# Dressing a small binder against a putative tagatose 6-phosphate kinase

## The target

The target was a putative tagatose 6-phosphate kinase from Gammaproteobacteria, and the chain used here may be one domain of the full protein.

Target sequence: MANADDLIKSYVAAGFKKIHLDCSMSCQDDPIPLTDDIVAERAARLAKVAEETCLEHFGEADLEYVIGTEVPVPGGAHETLSELAVTTPDAARATLEAHRHAFEKQGLNAIWPRIIALVVQPGVEFDHTNVIDYQPAKASALSQMVENYETLIFEAHSTDYQTPQSLRQLVIDHFAILKLAQR

Every structure and outcome here was computed, not measured: a change in binding means that a structure prediction model rated the variant's interface higher or lower. Whether any of these designs really binds is unknown.

## The site and the starting design

The site had two target strands, Lys18 to Leu21 and Ile177 to Ala181. Around them lay helices carrying Ile8, Tyr11, Pro164, Leu167, Arg168 and Val171, and loops including Thr151, Leu152 and Gln182. It mixed greasy surface with lysines and exposed strand backbone.

The binder was a 92-residue minibinder.

Starting sequence: GTEAELVFGKDGKASVNVWEEAEAGASASVFRDVLSLRRIPSDPSKFELALLDEDGKITSEEILTADEIKEILRNNPEFPEAVPEIINSFLN

Predicted complex (target, then binder):
Amino acid sequence: MANADDLIKSYVAAGFKKIHLDCSMSCQDDPIPLTDDIVAERAARLAKVAEETCLEHFGEADLEYVIGTEVPVPGGAHETLSELAVTTPDAARATLEAHRHAFEKQGLNAIWPRIIALVVQPGVEFDHTNVIDYQPAKASALSQMVENYETLIFEAHSTDYQTPQSLRQLVIDHFAILKLAQR
Amino acid sequence: GTEAELVFGKDGKASVNVWEEAEAGASASVFRDVLSLRRIPSDPSKFELALLDEDGKITSEEILTADEIKEILRNNPEFPEAVPEIINSFLN
């Protein structure tokens, strides 16, 4: 936590404006999986450090945040990739509520609209030999759920080997933060 | 080559950013925008393109057509090959 604070302060002071609060990474002594409440409390504390640093250095806070957790880590799925589960709307709502509550407890209600995205699993993954292509029908309930939010979108991981057509459909379906590798 | 992240907001803004690796034990990663696009609400044939430097300062802001933006993106060697293709759907 203290090392994360110093890193956040450094980057915010340098002018970085988008912060992914990925507090799902387990330490050796952490329970597995981490609860939504623990992840949310860690994220809210880091967001407070970021906001305070931004105000101190620039006189206003205009940071954008991505939140969310992936626990357990996909590495426990050495069985077939066909068992990959899409994040349910109920799980996404529970994560959002846990973070909203933790942000409220830190006095961060005013910045909640600057939470731009939640990390989810839309049913995409790859291993050494296989890729699970995006199947829109499996993520339909999740995609529809986020339409109830004016600005919130989803971030999806492990999209590296999706076809351009699948990447376009992911964006249309609100999985609209994409990581793209070098050519 | 670089690793890029594309963000397509519901407000019609698209941005390309690069990540900075967080050090050991980090629970956060930070990203620096290298460009952003926004459709002009009063003239949907036009877009505001902003380019940013390594300090996050805007070095260029121009109102451009989709064709002009496509040319700029095609000529930028820093972007992964998929970036212009996916941005093109935003422009259309």
């Amino acid at each position: 936590m203290a090392n994360a604070d110093d890193l956040i302060k450094s980057y915010v002071a340098a002018g970085f404006k988008k912060i992914h609060l990925d507090c799902s990474m387990s330490c050796q002594d952490d329970p597995i999986p981490l609860t939504d409440d623990i992840v949310a409390e860690r994220a809210a504390r880091l967001a407070k450090v970021a906001e305070e640093t931004c105000l101190e250095h620039f006189g206003e806070a205009d940071l954008e945040y991505v939140i969310g957790t992936e626990v357990p880590v996909p590495g426990g799925a050495h069985e077939t990739l066909s068992e990959l589960a899409v994040t349910t709307p109920d799980a996404a709502r529970a994560t959002l509520e846990a973070h909203r509550h933790a942000f409220e407890k830190q006095g961060l209600n005013a910045i909640w609209p600057r939470i731009i995205a939640l990390v989810v699993q839309p049913g995409v993954e790859f291993d050494h030999t296989n890729v699970i292509d995006y199947q829109p029908a499996k993520a339909s309930a999740l995609s529809q759920m986020v339409e109830n939010y004016e600005t919130l979108i989803f971030e999806a991981h492990s999209t590296d080997y999706q076809t351009p057509q699948s990447l376009r459909q992911l964006v249309i379906d609100h999985f609209a933060i994409l990581k793209l590798a070098q050519r | 080559g670089t690793e890029a992240e594309l963000v397509f907001g519901k407000d019609g803004k698209a941005s390309v950013n690069v990540w900075e690796e967080a050090e050991a034990g980090a629970s956060a990663s930070v990203f620096r925008d290298v460009l952003s696009l926004r459709r002009i609400p009063s003239d949907p044939s036009k877009f505001e393109l902003a380019l940013l430097d390594e300090d996050g300062k805007i070095t260029s802001e121009e109102i451009l057509t989709a064709d002009e933006i496509k040319e700029i993106l095609r000529n930028n060697p820093e972007f992964p090959e998929a970036v212009p293709e996916i941005i093109n759907s935003f422009l259309n």

Its first strand, around residues 3 to 8, ran along target residues 176 to 181, with backbone hydrogen bonds from Ala4 to Leu180, Leu6 to Leu178 and Phe8 to Ala176. Its third strand did the same beside Lys18 and His20, through Phe31 and Ser29. A loop put Lys10 near Thr151 and Ile153, and the second helix set Glu85, Ile86 and Ser89 against the target's helices.

In each round, edits were made to the best design so far, the parent.

## Glu3Asp, Ala4Pro and Phe79Leu

The first round made Glu3Asp and Ala4Pro in strand 1 and Phe79Leu in the loop before helix 2. The variant was predicted to bind worse, so the parent stayed. Glu3 had only brushed the target's Lys179 and Leu180. Asp3 rested on Ala181 but came near Asp160, and two negative charges so close probably did not help. Pro4 kept the backbone bond to Leu180, while Thr2 lost its own to Gln182. Phe79 had made slight contact with Arg183, and Leu79 made none that lasted. The three edits can't be separated.

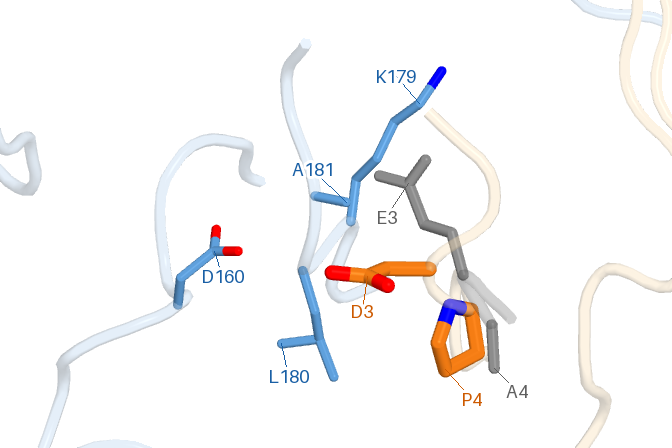
Close-up of Glu3Asp and Ala4Pro near target residues Asp160, Lys179, Leu180 and Ala181, with the old side chains gray, the new ones orange and the target's residues blue. Each close-up shows one of several predicted models, with close polar atoms joined by dashes; the text goes by what most predictions agree on, which may be fewer bonds.

## Leu6Glu, Asp55Ser and Ser89Thr

Next came Leu6Glu in the middle of strand 1, Asp55Ser in a loop away from the target, and Ser89Thr on helix 2. Computed binding went down by a large margin, and the parent was kept. In the parent, Leu6 lay against the target's Leu180 and Ser89 against Arg168, while Asp55 touched nothing steadily. The variant's placement was too uncertain to read new contacts from. A likely contributor is Glu6, which would put a negative charge where a greasy side chain had met a leucine, though the other two edits came with it.

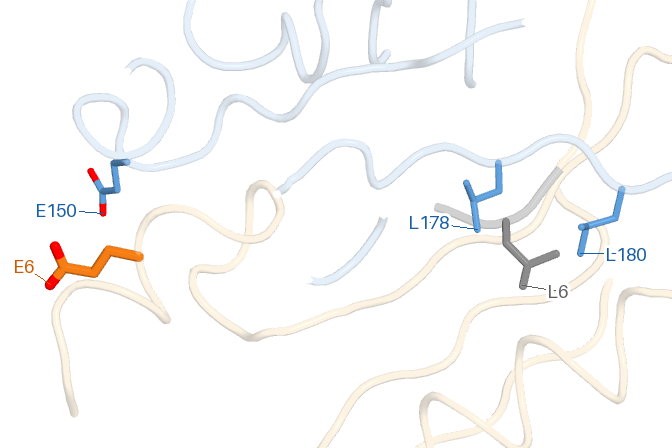
Close-up of Leu6Glu, laid onto the earlier design's pose, near target residues Glu150, Leu178 and Leu180.

## Glu3Trp, Lys10Phe and Phe31Tyr

This round combined Glu3Trp in strand 1, Lys10Phe in the following loop and Phe31Tyr in strand 3. The variant scored far below the parent, which stayed in place. Lys10 had been busy: its side chain hydrogen-bonded to the target's backbone at Val146, Tyr149 and Leu152, and lay along Thr151 and Ile153. Phe31 had covered Lys18. The model could not settle on a pose for the variant. Phenylalanine cannot make lysine's hydrogen bonds, which may be part of the loss, but nothing here isolates it from the other edits.

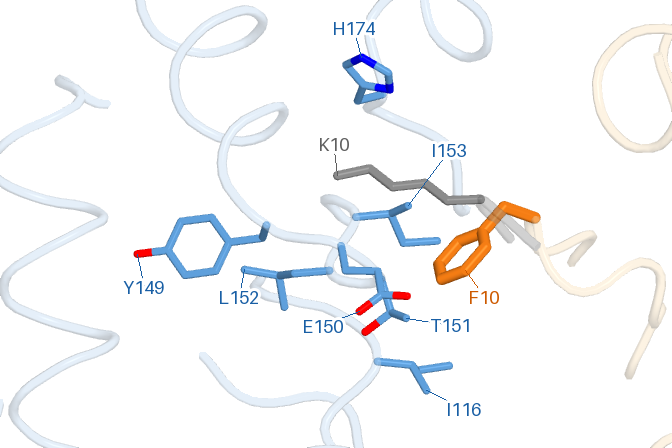
Close-up of Lys10Phe, laid onto the earlier design's pose, near target residues Ile116, Tyr149, Glu150, Thr151, Leu152, Ile153 and His174.

## Leu6Lys, Phe79Tyr and Glu85Gln

Position 6 came up again, now as Leu6Lys, with Phe79Tyr in the loop and Glu85Gln on helix 2. The predicted effect was strongly negative, and the parent did not change. Leu6 had its greasy contact with the target's Leu180 to lose, and Glu85 had rested on Pro164; Phe79 had little at stake. No trustworthy arrangement emerged for the new side chains. A positive charge probably suits the spot beside Leu180 no better than a negative one, although each was tried only in company.

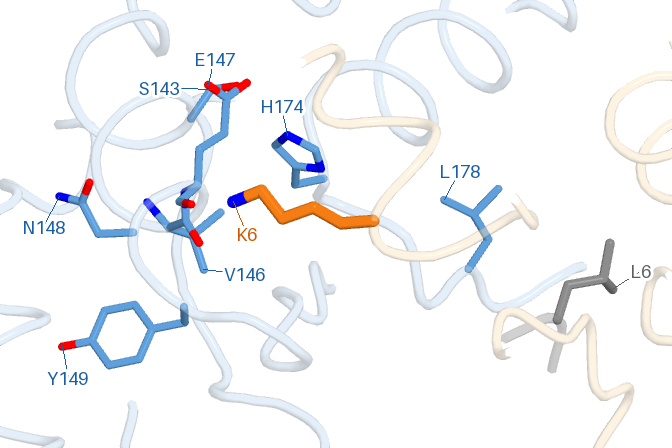
Close-up of Leu6Lys, laid onto the earlier design's pose, near target residues Ser143, Val146, Glu147, Asn148, Tyr149, His174 and Leu178.

## Phe8Met and Phe31Glu

Two phenylalanines were replaced together: Phe8Met at the end of strand 1 and Phe31Glu in strand 3. A large predicted loss followed, and the parent held. Phe8 had filled space against the target's Val171 and Ala176, and Phe31 had covered Lys18. Glutamate near a lysine might sound attractive, yet the model found no reliable pose. The contacts do not tell us why, or which edit mattered more.

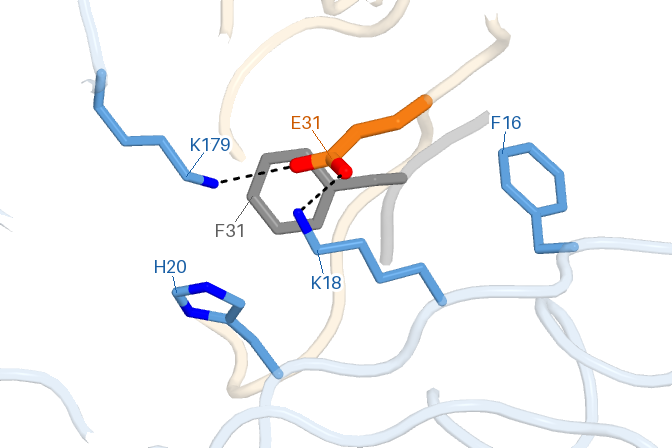
Close-up of Phe31Glu near target residues Phe16, Lys18, His20 and Lys179.

## Glu3Met and Pro77Leu

This pair was Glu3Met in strand 1 and Pro77Leu in the loop ahead of helix 2. Computed binding was essentially unchanged, and the parent was retained. Met3 settled against the target's Ala181, where Glu3 had made only light contact with Lys179 and Leu180. Pro77 had grazed Arg183, and Leu77 kept no lasting contact. Both edits altered the margin of the interface, which may be why so little changed.

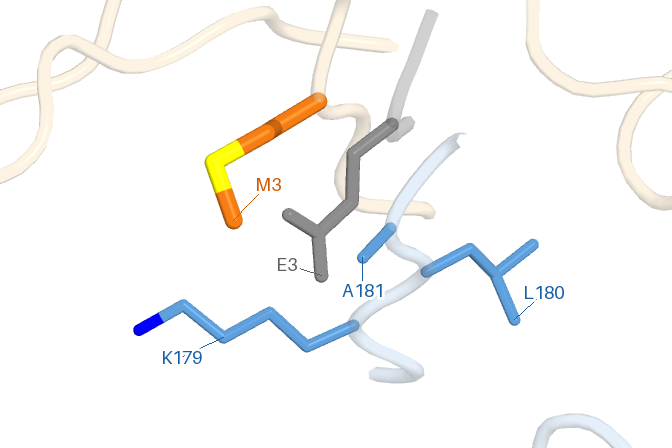
Close-up of Glu3Met near target residues Lys179, Leu180 and Ala181.

## Ala4Trp and Phe8Val

Strand 1 then took Ala4Trp and Phe8Val. The variant scored level with the parent, so nothing was carried forward. Trp4 kept the backbone bond to the target's Leu180 and added contact with that residue's side. Val8 kept its backbone bond to Ala176 and still met Val171, but no longer rested on Ala176, as expected of a smaller side chain. Contacts from Thr2 and Pro80 to Gln182 also went. Gains and losses may have offset each other.

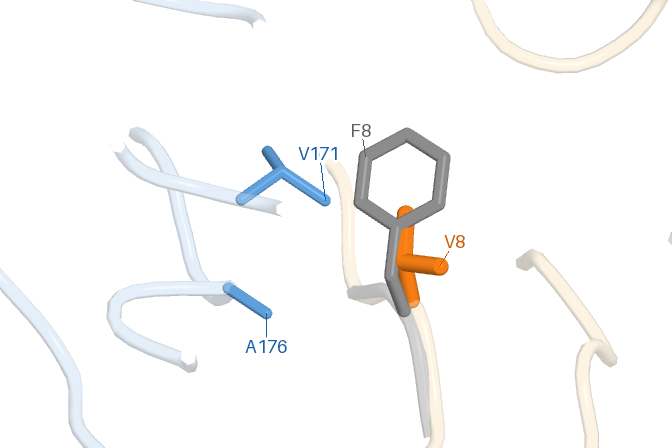
Close-up of Phe8Val near target residues Val171 and Ala176.

## Ala4Leu and Pro80Lys

Ala4Leu came with Pro80Lys, just ahead of helix 2. Again there was no real predicted difference, and the parent remained. Leu4 preserved the backbone bond to the target's Leu180 and reached Gln182. Pro80 had lain against Leu180, Ala181 and Gln182; Lys80 replaced that with a side-chain hydrogen bond to the backbone of Ala181. One kind of contact may simply have stood in for another.

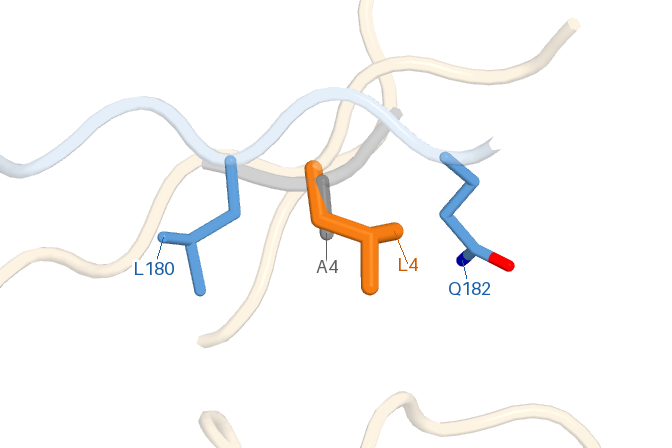
Close-up of Ala4Leu near target residues Leu180 and Gln182.

## Gly9Ser, Phe31His and Glu81Asp

This round made Gly9Ser in the loop after strand 1, Phe31His in strand 3 and Glu81Asp at the start of helix 2. The variant was predicted to bind far better, and all three edits went into the new parent. His31 stayed against the target's Lys18, as Phe31 had, and added contact and a hydrogen bond with His20. Asp81 hydrogen-bonded to Gln182, where Glu81 had only skimmed Arg183. Ser9, like Gly9, touched nothing steadily. Histidine is both aromatic and polar, which may suit a spot between a lysine and a histidine, but the gain belongs to the set.

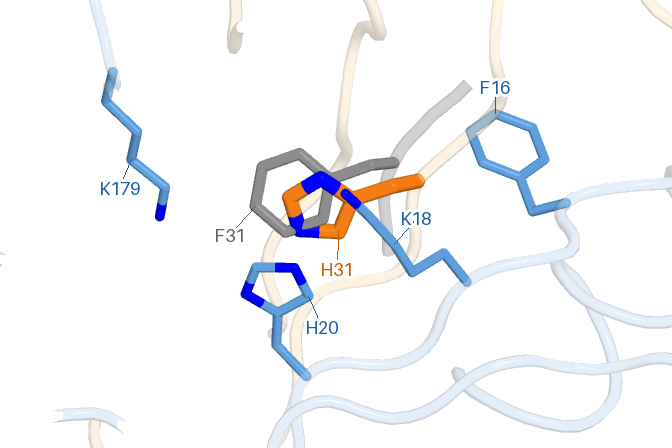
Close-up of Phe31His near target residues Phe16, Lys18, His20 and Lys179.

## Lys10Leu and Gly12Pro

With that parent, Lys10Leu and Gly12Pro changed the loop between strands 1 and 2. Computed binding went up again, by a clear step, and both edits were kept. Leu10 gave up lysine's hydrogen bonds to the target's backbone but stayed against Thr151 and Ile153. Pro12 met Val171, where Gly12 had touched nothing. The whole pose also shifted, and Glu3 and Glu5 now formed salt bridges with Lys179. Greasy side chains near Ile153 and Val171 are a plausible help, though the shift makes credit hard to assign.

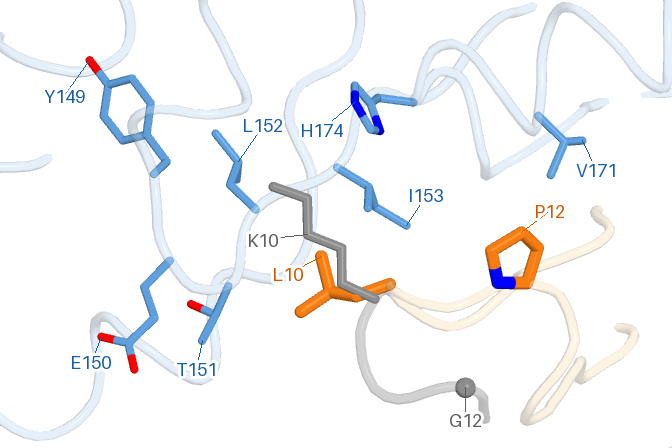
Close-up of Lys10Leu and Gly12Pro near target residues Tyr149, Glu150, Thr151, Leu152, Ile153, Val171 and His174.

## Glu3Ile and Arg32Leu

Glu3Ile in strand 1 was paired with Arg32Leu in strand 3. The result was a large predicted loss, and the parent stood. Glu3 now had a salt bridge with the target's Lys179 and contact with Ala181, whereas Arg32 only grazed Phe16. The variant's pose could not be relied on. Isoleucine has no charge to offer Lys179, which may have contributed.

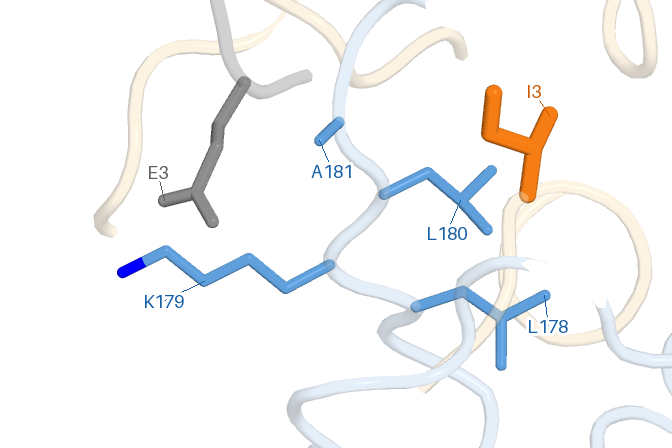
Close-up of Glu3Ile, laid onto the earlier design's pose, near target residues Leu178, Lys179, Leu180 and Ala181.

## Glu23Asp and Pro80Tyr

Here Glu23Asp in strand 2 joined Pro80Tyr beside helix 2. The variant scored far below the parent, which was kept. The shorter Asp23 had only a faint touch on the target's Tyr11, where Glu23 had rested firmly. Tyr80 held on to Gln182 but left Ala181. Elsewhere, Thr2 lost its backbone bond to Gln182 and Glu3 its salt bridge with Lys179, while Glu21 gained one with that lysine. The larger Tyr80 may have disturbed its neighbors, but the contacts cannot prove it.

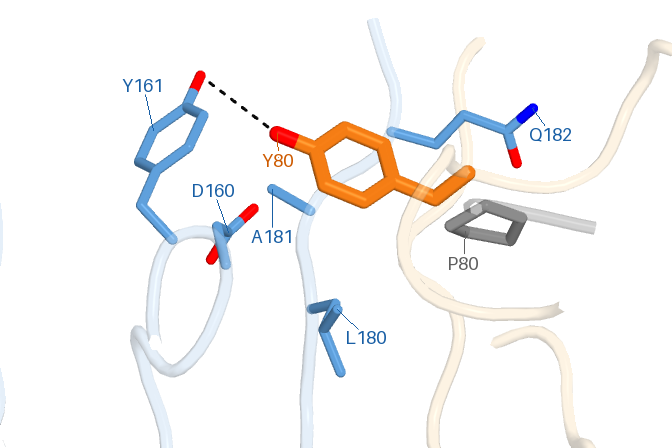
Close-up of Pro80Tyr near target residues Asp160, Tyr161, Leu180, Ala181 and Gln182.

## Glu3Ile, Leu6Ile and Ala28Leu

Three greasy replacements arrived together: Glu3Ile and Leu6Ile in strand 1, and Ala28Leu in strand 3. Their predicted effect was sharply negative, and the parent was unchanged. Locally, little looked amiss. Ile6 kept both its backbone bond to the target's Leu178 and its contact with Leu180, and Leu28 still met Ile8. What disappeared were salt bridges: Glu3 and Glu5 with Lys179, and Asp33 with Lys18. Losing those charge pairs probably counted against the variant.

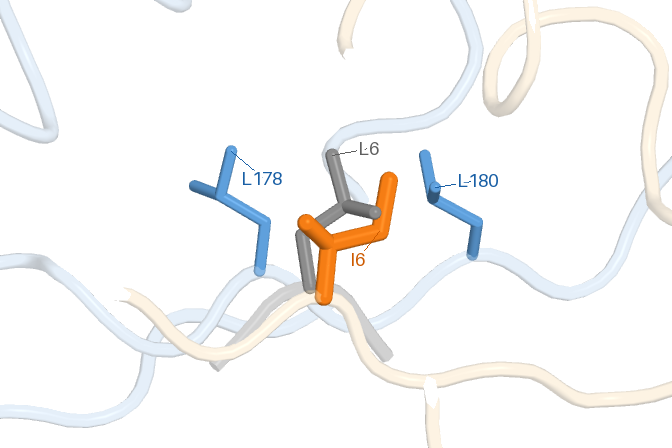
Close-up of Leu6Ile near target residues Leu178 and Leu180.

## Thr2His, Asp33Asn and Val83Thr

These edits were Thr2His at the start of the chain, Asp33Asn in strand 3 and Val83Thr on helix 2. The variant was predicted to bind much worse, and the parent carried on. Thr2 had a backbone bond to the target's Gln182, Asp33 a salt bridge with Lys18, and Val83 a mere touch on Leu180. The replacements had no dependable placement. Asparagine is neutral and cannot form that salt bridge, a possible part of the loss.

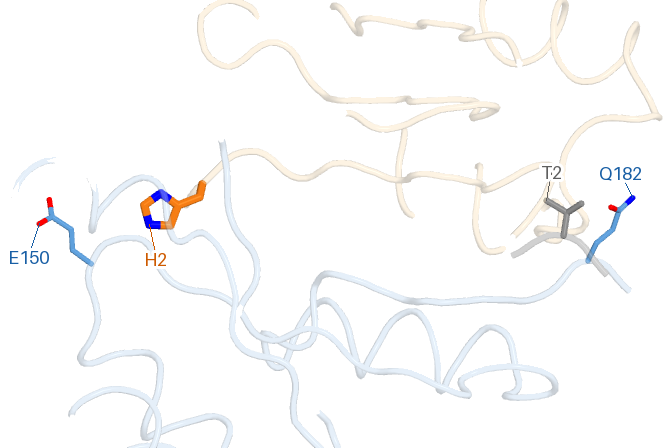
Close-up of Thr2His, laid onto the earlier design's pose, near target residues Glu150 and Gln182.

## Phe8Ile, Ala22Tyr and Glu85Trp

Phe8Ile in strand 1 was combined with Ala22Tyr in strand 2 and Glu85Trp on helix 2. Computed binding dropped steeply, leaving the parent as it was. Phe8 had sat against the target's Val171 and Ala176, Ala22 against Phe16, and Glu85 against Pro164. The model offered no firm view of the new contacts. Two of the edits added much bulk, which may have crowded the interface.

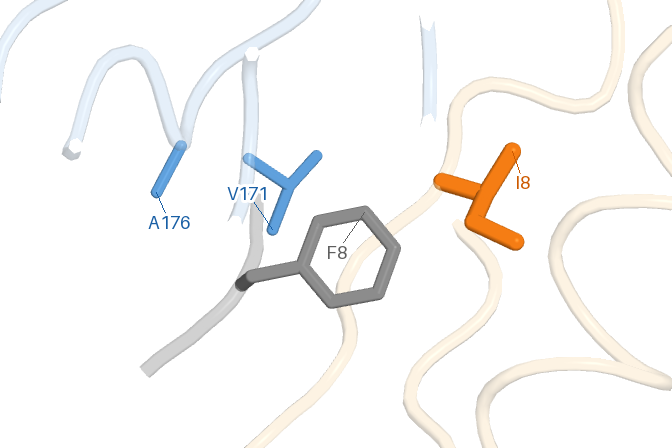
Close-up of Phe8Ile, laid onto the earlier design's pose, near target residues Val171 and Ala176.

## Ala4Pro and Ala28Gln

Ala4Pro returned, this time with Ala28Gln in strand 3. It brought another heavy predicted loss, and the parent was retained. Ala4 had its backbone bond to the target's Leu180, and Ala28 was tucked against Ile8. The predicted pose was too unsure to show what became of either. Glutamine is larger and more polar than alanine, so it may fit poorly beside Ile8.

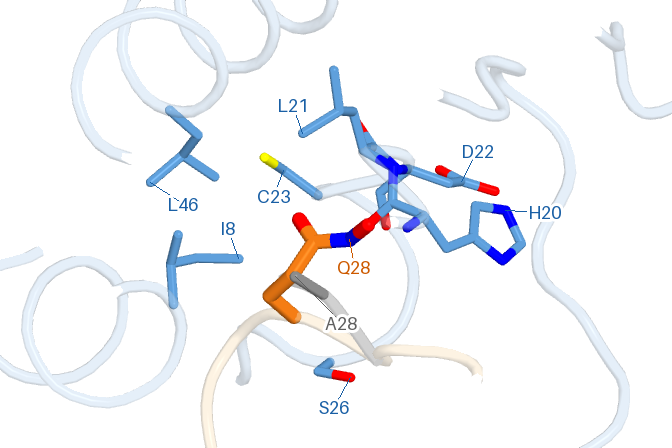
Close-up of Ala28Gln near target residues Ile8, His20, Leu21, Asp22, Cys23, Ser26 and Leu46.

## Thr2Tyr and Val7Thr

Thr2Tyr and Val7Thr both fell at the strand 1 end of the binder. The variant scored far below the parent, which was not replaced. Thr2 had its backbone bond to the target's Gln182, and Val7 lay against Ile177. Neither new residue could be placed with confidence. Threonine is more polar than valine, perhaps a drawback against isoleucine, but Thr2Tyr may have mattered as much.

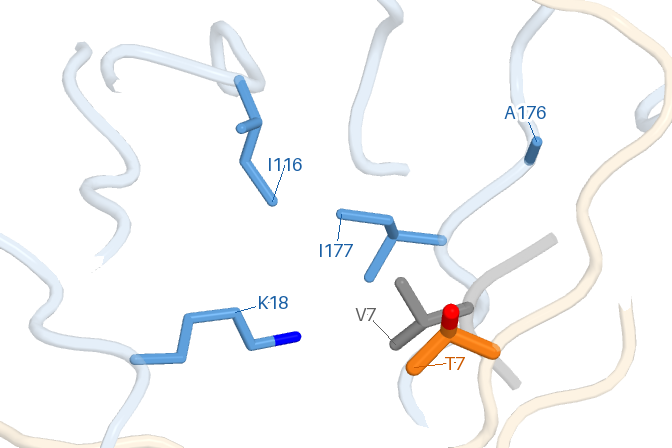
Close-up of Val7Thr near target residues Lys18, Ile116, Ala176 and Ile177.

## The design that came out best

The best design overall was the parent formed by Lys10Leu and Gly12Pro, which also carried Gly9Ser, Phe31His and Glu81Asp. It was predicted to bind far better than the start, with a confidently modelled interface.

Final sequence: GTEAELVFSLDPKASVNVWEEAEAGASASVHRDVLSLRRIPSDPSKFELALLDEDGKITSEEILTADEIKEILRNNPEFPDAVPEIINSFLN

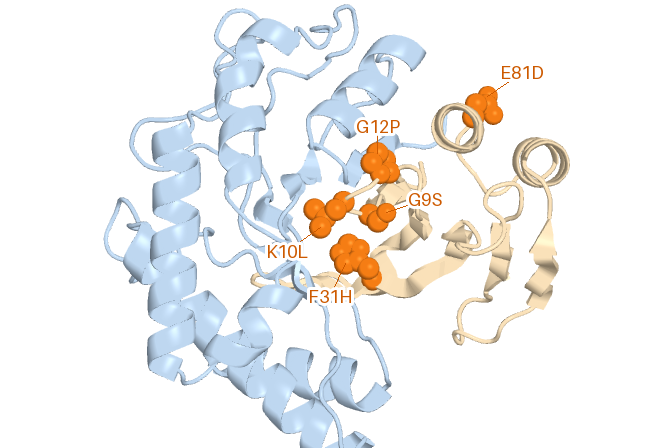
The whole final complex, with the target pale blue, the binder pale orange and the side chains that differ from the start shown as orange spheres.

## What this target wants from a binder

The predictions favor a first strand that pairs its backbone with target residues 176 to 182 and keeps greasy side chains facing that strand and its surroundings. Leu6 against Leu180, Val7 against Ile177 and Phe8 against Val171 and Ala176 did this in the best design. Charge at position 6 came with large losses both times, though never alone. Position 8 tolerated valine in one pairing, while methionine and isoleucine appeared only in variants that fell far behind. Position 4 accepted tryptophan or leucine without clear change; proline there went with a loss twice.

They also favor acids facing the target's lysines: Glu3 and Glu5 toward Lys179, and Asp33 toward Lys18. Glu3 could become methionine at little cost before its salt bridge formed, but isoleucine accompanied large losses afterward.

At position 31, histidine beside Lys18 and His20 was in the variant that gained most, whereas tyrosine and glutamate were in variants that lost heavily. Near Thr151, Ile153 and Val171, leucine at 10 and proline at 12 looked favorable as a pair. Small alanines at 22 and 28 seem worth keeping, since every larger replacement came with a large loss, always alongside other edits. At the edge by helix 2, Asp81 near Gln182 and Arg183 was part of the largest gain, and Pro80 tolerated lysine better than tyrosine, again in mixed company.

What the predictions advise against, then, is charge at position 6, giving up the acids that face the lysines, and bulk where an alanine already fits.